# Tuning a minibinder for a Sneathiella TIGR03067 protein

The target, a TIGR03067 domain-containing protein from Sneathiella, or possibly one domain of it: MNVLTSPDTQSLQGTWRVETATVQGKTIAPVIGQHLSFNGDHFRIDKDGSQVFGGRYSLSNGSDPLQIDFEQTESDFMSGHWRGIYKVSDEKLTISDNARDTSLPRPTGFSEGENENCILIQYRRVAD

The starting design, an 80-residue minibinder: MKKVKSLIILLEDGKVYEIKSKEEGKEVLKKLEGKKEQLVFVEVSFEDENGKTRYLQSMGIFRIQEEIKEKIKLVFKKAQ

Folding the sequences together gives this model.
């Protein structure tokens, strides 16, 4: 049994494909189609089957929006603590986080005025 | 980075510039003269020691000339 088996932790498990990714409404086309995978308390981000980022993640209880933190430690270019918010259903995941600039505050919502110029990414679950 | 395949620069207007050498970097810098600070996505692709293609990525709002010069130095410095 896994200590991280909360309902949202279970909902996140598996692989998600980026459908849209924006900053201030502007599309970051090269990341579209990348995969985000959750396995236990570990995450990884893949492009064309090759890992570009990875590390551990954690969720916060009781927040609105729900909060997610990434401890990105598996890249030779950079490491950092990404602070974000998320919402998840069976087929869709939305995350907004400060990965582009970790000095930015955690977003307080998903709209452009609430996300503090953080990245907004919409994913669809990869059927496997 | 054992063998750099390319350095890719994406600008806000969706245009992509590919740089495979310091020389190509100079040509791209000339093409981008006068471009203002904007969102820039940078990706390096390279072969690791096992011949597998790997990627490194970064993104932010940057002054174009400074960011591209910095990345050219970082990426192609070891090719000498």
């Amino acid at each position: 049994m896994n200590v991280l088996t909360s309902p949202d932790t279970q909902s996140l498990q598996g692989t998600w494909r980026v459908e849209t990714a924006t900053v201030q409404g502007k599309t970051i086309a090269p990341v579209i189609g990348q995969h985000l995978s959750f396995n236990g308390d570990h995450f990884r981000i893949d492009k064309d089957g090759s890992q570009v980022f990875g590390g551990r993640y954690s969720l916060s209880n009781g927040s609105d929006p729900l909060q997610i933190d990434f401890e990105q430690t598996e890249s030779d270019f950079m490491s950092g603590h990404w602070r974000g918010i998320y919402k998840v259903s069976d087929e869709k995941l939305t995350i907004s986080d400060n990965a582009r600039d970790t000095s930015l505050p955690r977003p307080t919502g998903f709209s452009e005025g609430e996300n503090e110029n953080c990245i907004l990414i919409q994913y669809r679950r990869v059927a496997d | 980075m054992k063998k750099v395949k390319s350095l890719i620069i994406l600008l806000e207007d969706g245009k992509v510039y590919e740089i495979k050498s310091k020389e190509e970097g100079k040509e791209v810098l000339k093409k981008l003269e006068g471009k203002k600070e904007q969102l820039v996505f940078v990706e390096v692709s390279f072969e690791d020691e096992n011949g597998k293609t790997r990627y490194l990525q970064s993104m932010g709002i940057f002054r174009i000339q400074e960011e591209i010069k910095e990345k050219i130095k970082l990426v192609f410095k070891k090719a000498q």

The binder meets the target mainly with its β-sheet. Its third strand covers a nonpolar patch formed by target residues V23, I28, P30 and V31. Its fourth runs past the target's S50 to F53 stretch and reaches the loops carrying F77 and R100.

All structures and binding effects here are predictions from computer-built interfaces, not measurements. Each step makes one mutation in the best design so far.

## The rim near the target's T27

The first step is G14Q, at a glycine in the binder's second strand that has no consistent contact with the target. The result is expected to be a stronger binder, and G14Q is carried forward. The glutamine hydrogen-bonds to the backbone of target T27, probably helping by spanning a gap that glycine cannot.

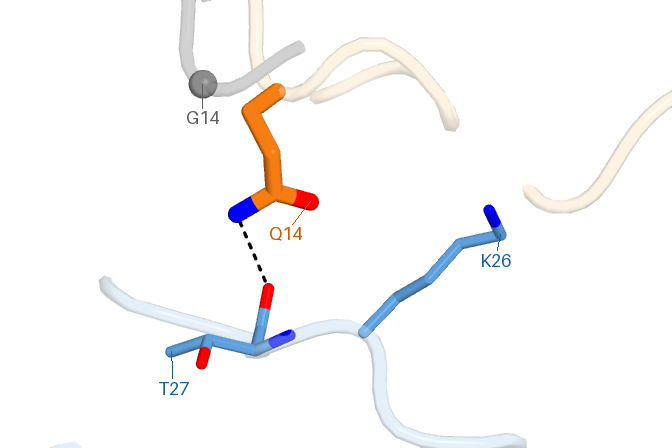
G14Q beside target K26 and T27, with the old side chain in gray, the new one in orange and target residues in blue. These views use one predicted model apiece and draw its polar contacts as dashes; only those that persist from model to model count as bonds in the text.

E37R reverses the charge of a binder loop residue that makes no lasting contact with the target. Predicted binding stays about the same, so E37 remains. The arginine finds no partner either, which suggests that charge matters little here.

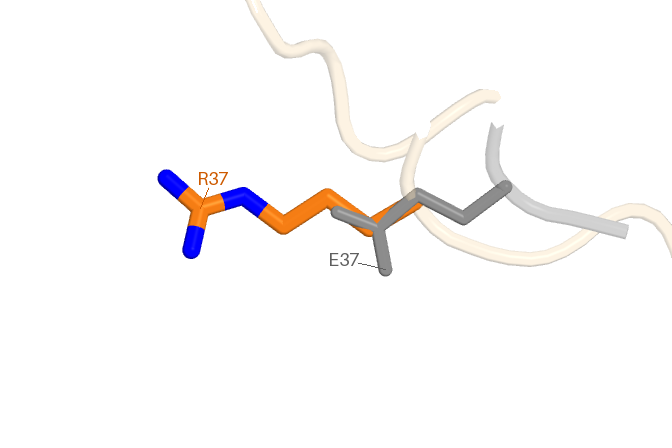
E37R, with no target residue near enough to be drawn.

## The middle of the fourth strand

Binder Q57 hydrogen-bonds to target Q34 and rests against V52 and F53. Q57V swaps it for a short, nonpolar side chain. This design is expected to be a much weaker binder and is set aside. No reliable binding pose emerges, perhaps because valine has neither the reach nor the amide needed to meet Q34.

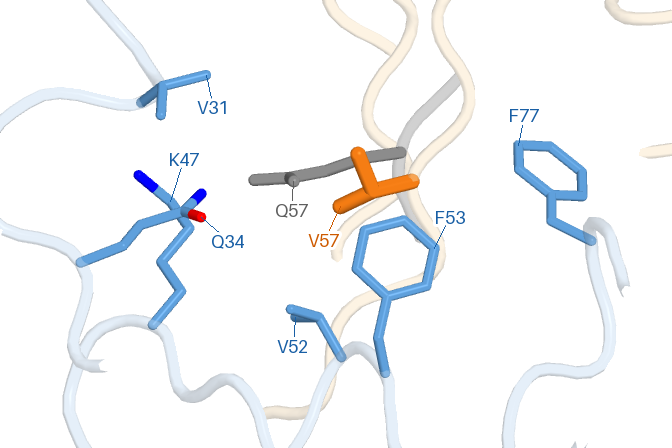
Q57V among target Q34, V52 and F53.

Q57D replaces the same glutamine, the partner of target Q34, with aspartate. Again a much weaker binder is expected, and Q57 stays. This complex cannot be placed with confidence either. Polarity alone seems insufficient: both replacements are shorter than glutamine, and both lack its neutral amide.

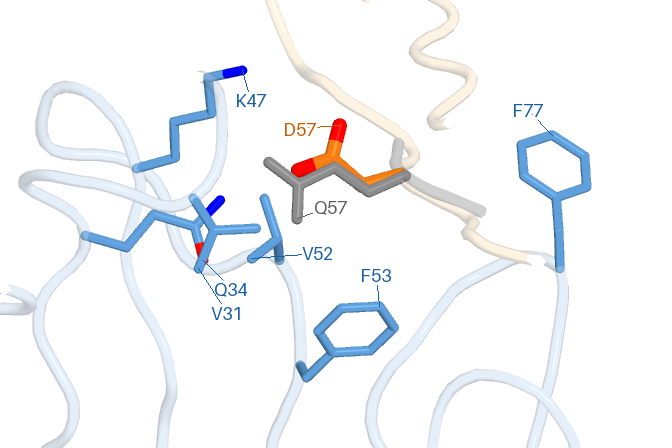
Q57D with target Q34, K47, V52 and F53.

## The loop around the target's F77

Next door, binder L56 lies against target F77, and L56D turns it into a small acid. The design is expected to be a much stronger binder, so L56D joins G14Q.

The aspartate still touches F77, and it hydrogen-bonds to target S75 and the backbone of D76 and F77. Carboxylates are good acceptors for a loop's backbone NH groups, which probably outweighs the nearby negative charge of D76. Elsewhere, binder E12 gains a salt bridge to target K26, while Q14 loses its bond to target T27 in this model.

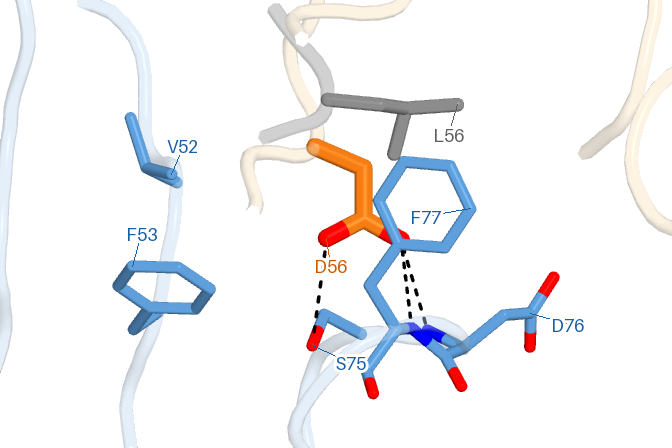
L56D next to target S75, D76 and F77.

S58F puts an aromatic ring in place of a binder serine that also touches target F77. The prediction is a weaker binder, and the mutation is dropped. The phenylalanine contacts both F77 and M78 of the target, but its bulk may keep the loop from settling comfortably.

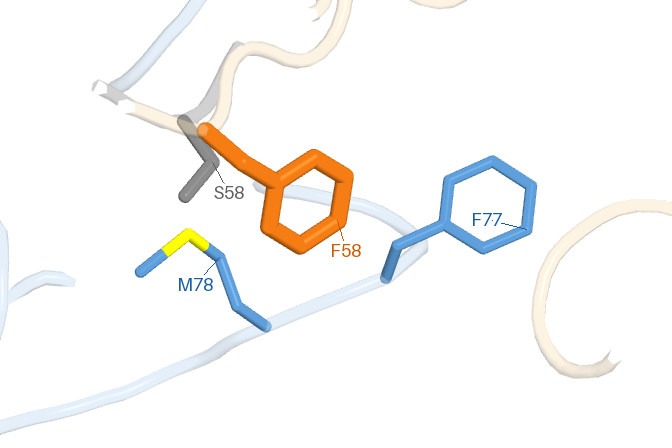
S58F beside target F77 and M78.

In the binder's second helix, K71 leans on target F77. With K71L, the design is expected to be a weaker binder, so the lysine stays. Leucine only grazes target M78, and amid other shifts binder T53 loses its backbone hydrogen bond to target S50. The shorter side chain may support the loop less well.

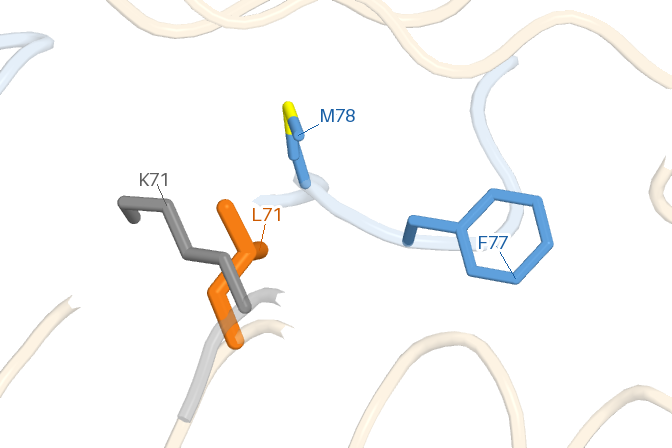
K71L near target F77 and M78.

S58M returns to the serine beside target F77, this time with a long, flexible side chain. A much weaker binder is expected, and S58 is retained. Methionine makes only glancing contact with target F77 and M78. Both replacements suggest that a small residue fits best, though size does not explain why methionine fares worse than phenylalanine.

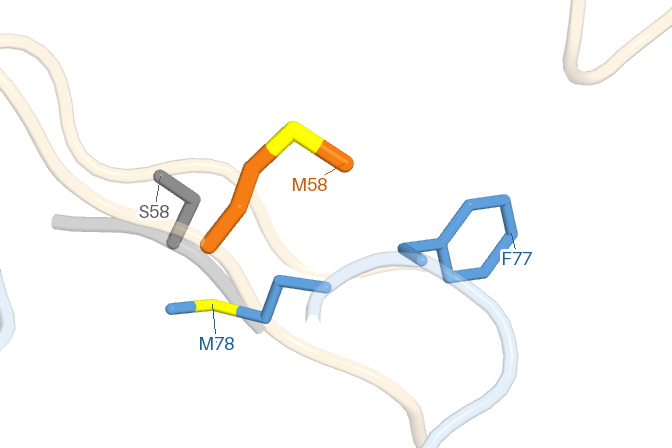
S58M alongside target F77 and M78.

## The edge near the target's R100

F62A removes the ring from a fourth-strand binder residue that has no stable target contact at this stage. The mutant is expected to be a much weaker binder and is discarded. Alanine just brushes target R100, and the salt bridge from binder E12 to target K26 disappears. The ring may help hold the binder in shape.

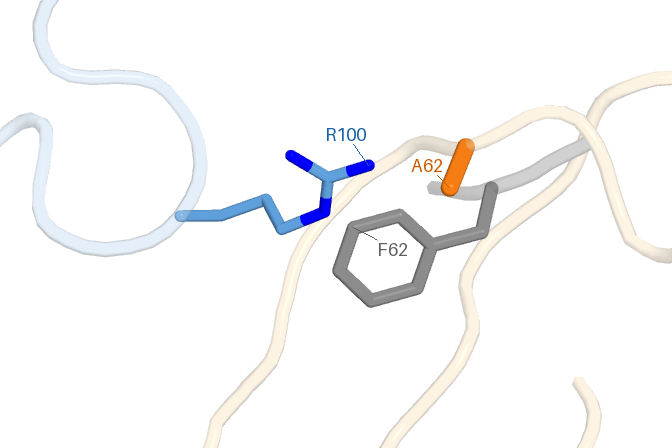
F62A near target R100.

F62L gives the same phenylalanine, still without a regular target partner, a larger nonpolar substitute. It too is expected to make a much weaker binder, so F62 stays. Leucine makes no persistent target contact, and binder E12 and L39 both lose touch with target K26. An indirect, structural role for the ring would fit both results, but the contacts do not establish it.

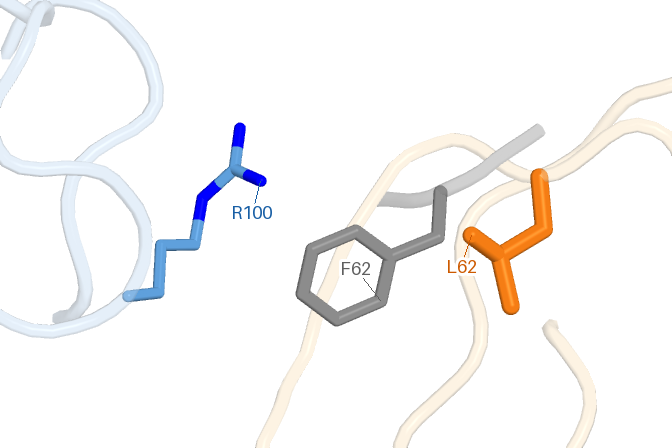
F62L with target R100.

## The nonpolar patch and its surroundings

Binder F41 sits on target I28, P30 and V31. F41L keeps the position nonpolar but makes it smaller. The expected result is a much weaker binder, and F41 is kept. No trustworthy pose is found, suggesting that the broad ring anchors the sheet on this patch.

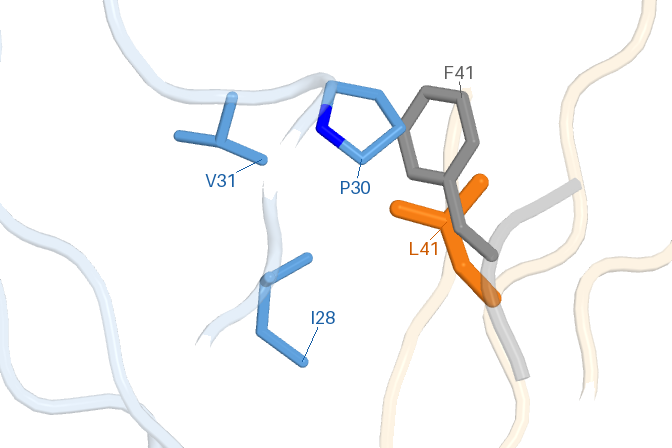
F41L facing target I28, P30 and V31.

L39F makes the opposite exchange on the same strand, where the binder's leucine touches target V23, K26 and I28. This design is expected to be a stronger binder, and L39F is carried forward with G14Q and L56D.

Phenylalanine keeps V23 and I28 and trades K26 for target A99, plausibly filling the nonpolar surface more fully. Farther away, binder K2 and V4 come against target F77, while binder E12 gives up its salt bridge to target K26. That bridge therefore appears dispensable.

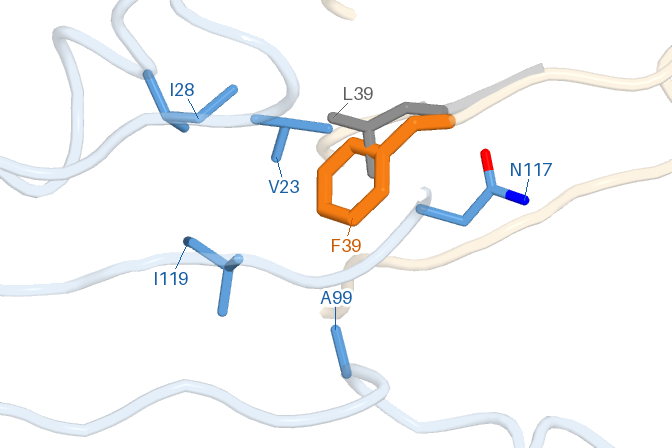
L39F with target V23, I28 and A99, the old binder overlaid on the new pose.

Binder I61 touches target L104 and N117 and makes a backbone hydrogen bond to R100. I61L moves the branch point of its side chain. The design is expected to bind about equally well, so I61 remains. Leucine still meets L104 and N117, though the R100 bond is absent, and either shape seems acceptable.

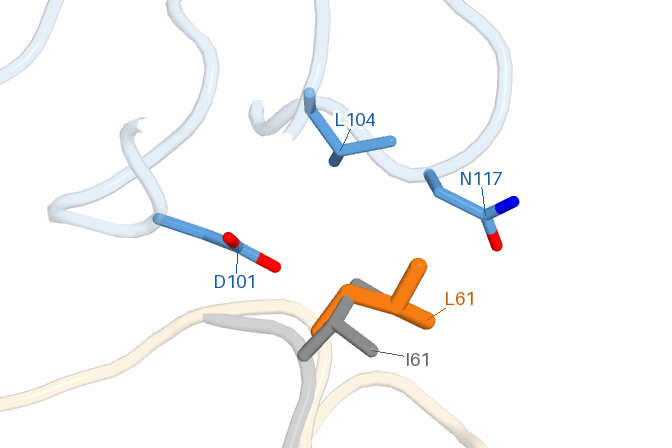
I61L beside target D101, L104 and N117.

## The stretch from the target's K47 to S50

E43Q removes the charge from a binder glutamate that forms a salt bridge with target K47. Expected binding is essentially unchanged, and the mutation is not adopted. Glutamine lightly touches target Q34 and K47, while binder F39 picks up target I119. The salt bridge may contribute little, as often happens when water competes for both charges.

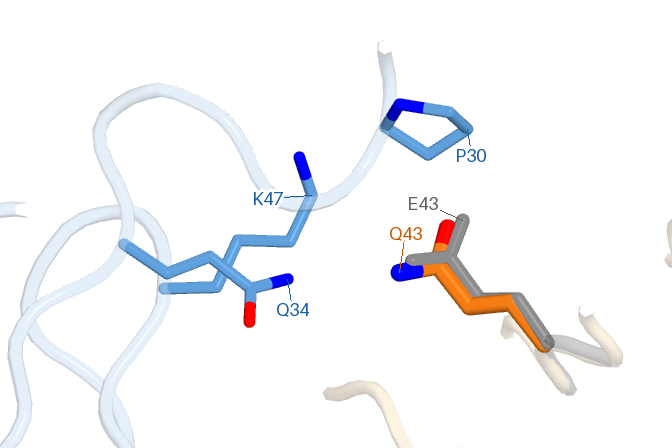
E43Q near target P30, Q34 and K47.

T53V exchanges a hydroxyl for a methyl group on a binder residue that now only skims target S50. The design is expected to be a much weaker binder, so T53 stays. Valine makes a backbone hydrogen bond to S50, but binder K2 and V4 lose their packing against the target's F77 loop. The local contacts do not explain so large a drop, and a shift in the whole pose may be involved.

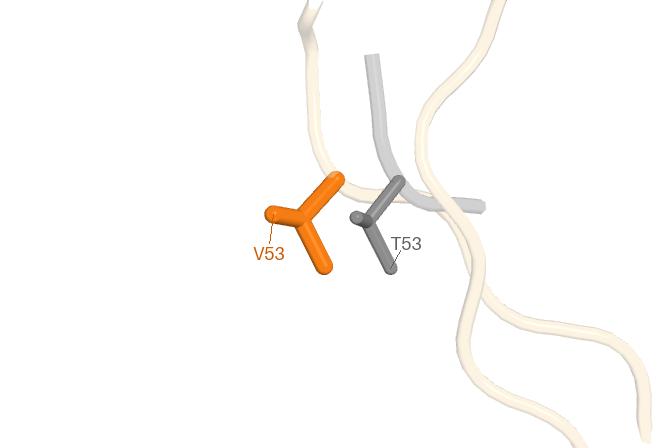
T53V, with no target residue close enough to appear.

## Back at the F77 loop

Binder D56 now hydrogen-bonds to target S75 and the backbone of D76, F77 and M78. D56M makes this position nonpolar again. A weaker binder is expected, and the aspartate is kept. Methionine, like the original leucine, simply rests on F77. Both fall short of aspartate, supporting the idea that hydrogen bonds to the loop are what count here.

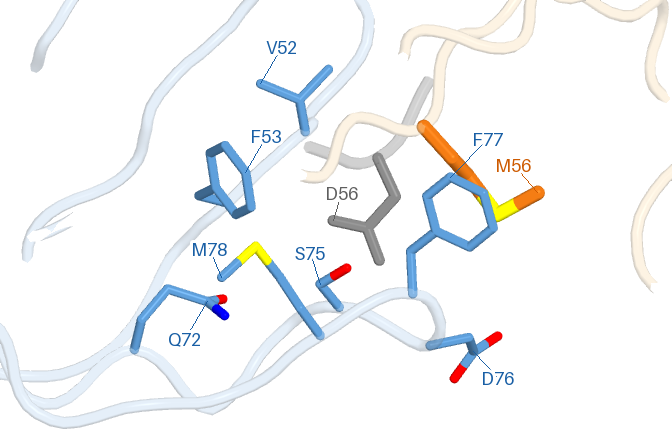
D56M beside target S75, D76, F77 and M78.

K78R changes a lysine in the binder's second helix that hydrogen-bonds to the backbone of target D76 and touches F77. The design is expected to be neither a stronger nor a weaker binder, leaving K78 in place. Arginine keeps the hydrogen bond without the F77 contact, so either long, positive donor appears to serve.

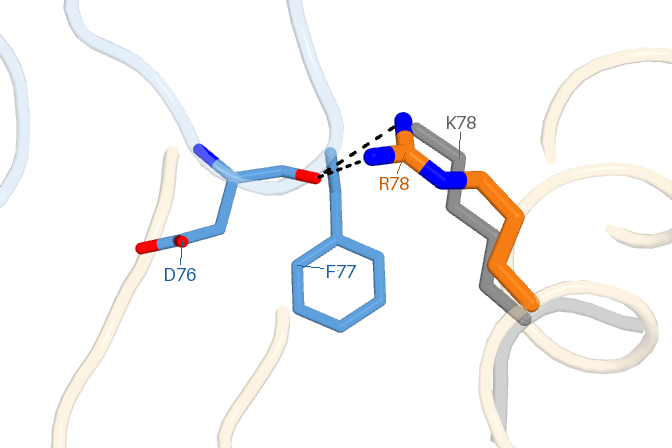
K78R next to target D76 and F77.

## The surface around the target's I119

Binder M59 lies against target I119, and M59Y replaces its flexible chain with a rigid ring and a hydroxyl. This is expected to give a weaker binder, so M59 stays. Tyrosine keeps I119, reaches target W82 and hydrogen-bonds to D97. However, binder F39 loses target I28 and A99, and binder L10 loses target P30. Making room for the ring may pull the sheet off the nonpolar patch.

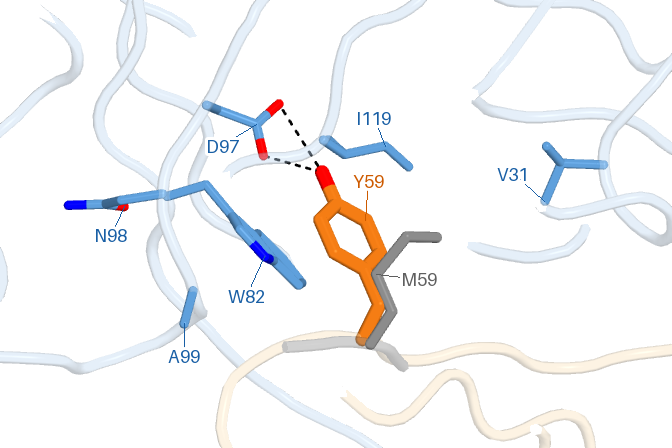
M59Y among target W82, D97, A99 and I119.

## The whole interface

The best design overall carries G14Q/L39F/L56D. It is expected to be a much stronger binder than the starting design, and its interface is predicted with confidence. In this model, binder Q14 again bonds to the backbone of target T27, and binder F62 rests against target R100.

The final sequence: MKKVKSLIILLEDQKVYEIKSKEEGKEVLKKLEGKKEQFVFVEVSFEDENGKTRYDQSMGIFRIQEEIKEKIKLVFKKAQ

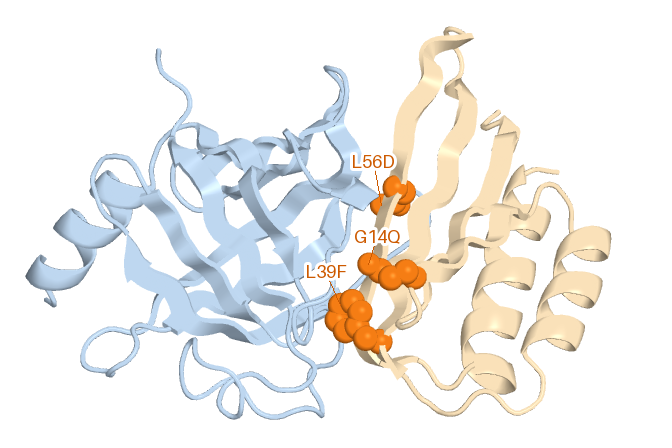
The final complex, with the target in pale blue, the binder in pale orange and side chains that differ from the start as orange spheres.

The predictions favor a binder that covers the target's nonpolar patch with aromatic rings and meets its polar groups with well-placed hydrogen bonds. Phenylalanine is preferred to leucine at binder positions 39 and 41, over target V23, I28, P30, V31 and A99. Aspartate at binder position 56 suits the target's S75 to M78 loop, glutamine at 57 reaches target Q34, and glutamine at 14 offers a smaller gain at the rim.

They also favor keeping the binder's T53, F62 and K71, whose roles are less clear, along with a small serine at 58 and a flexible methionine at 59. Binder positions 37, 43, 61 and 78 tolerate the substitutions tried, without benefit. The changes to avoid, by these predictions, are shortening Q57, removing the ring at 41 or 62, making 56 nonpolar, and adding bulk at 58 or 59, even when the larger side chain touches more of the target.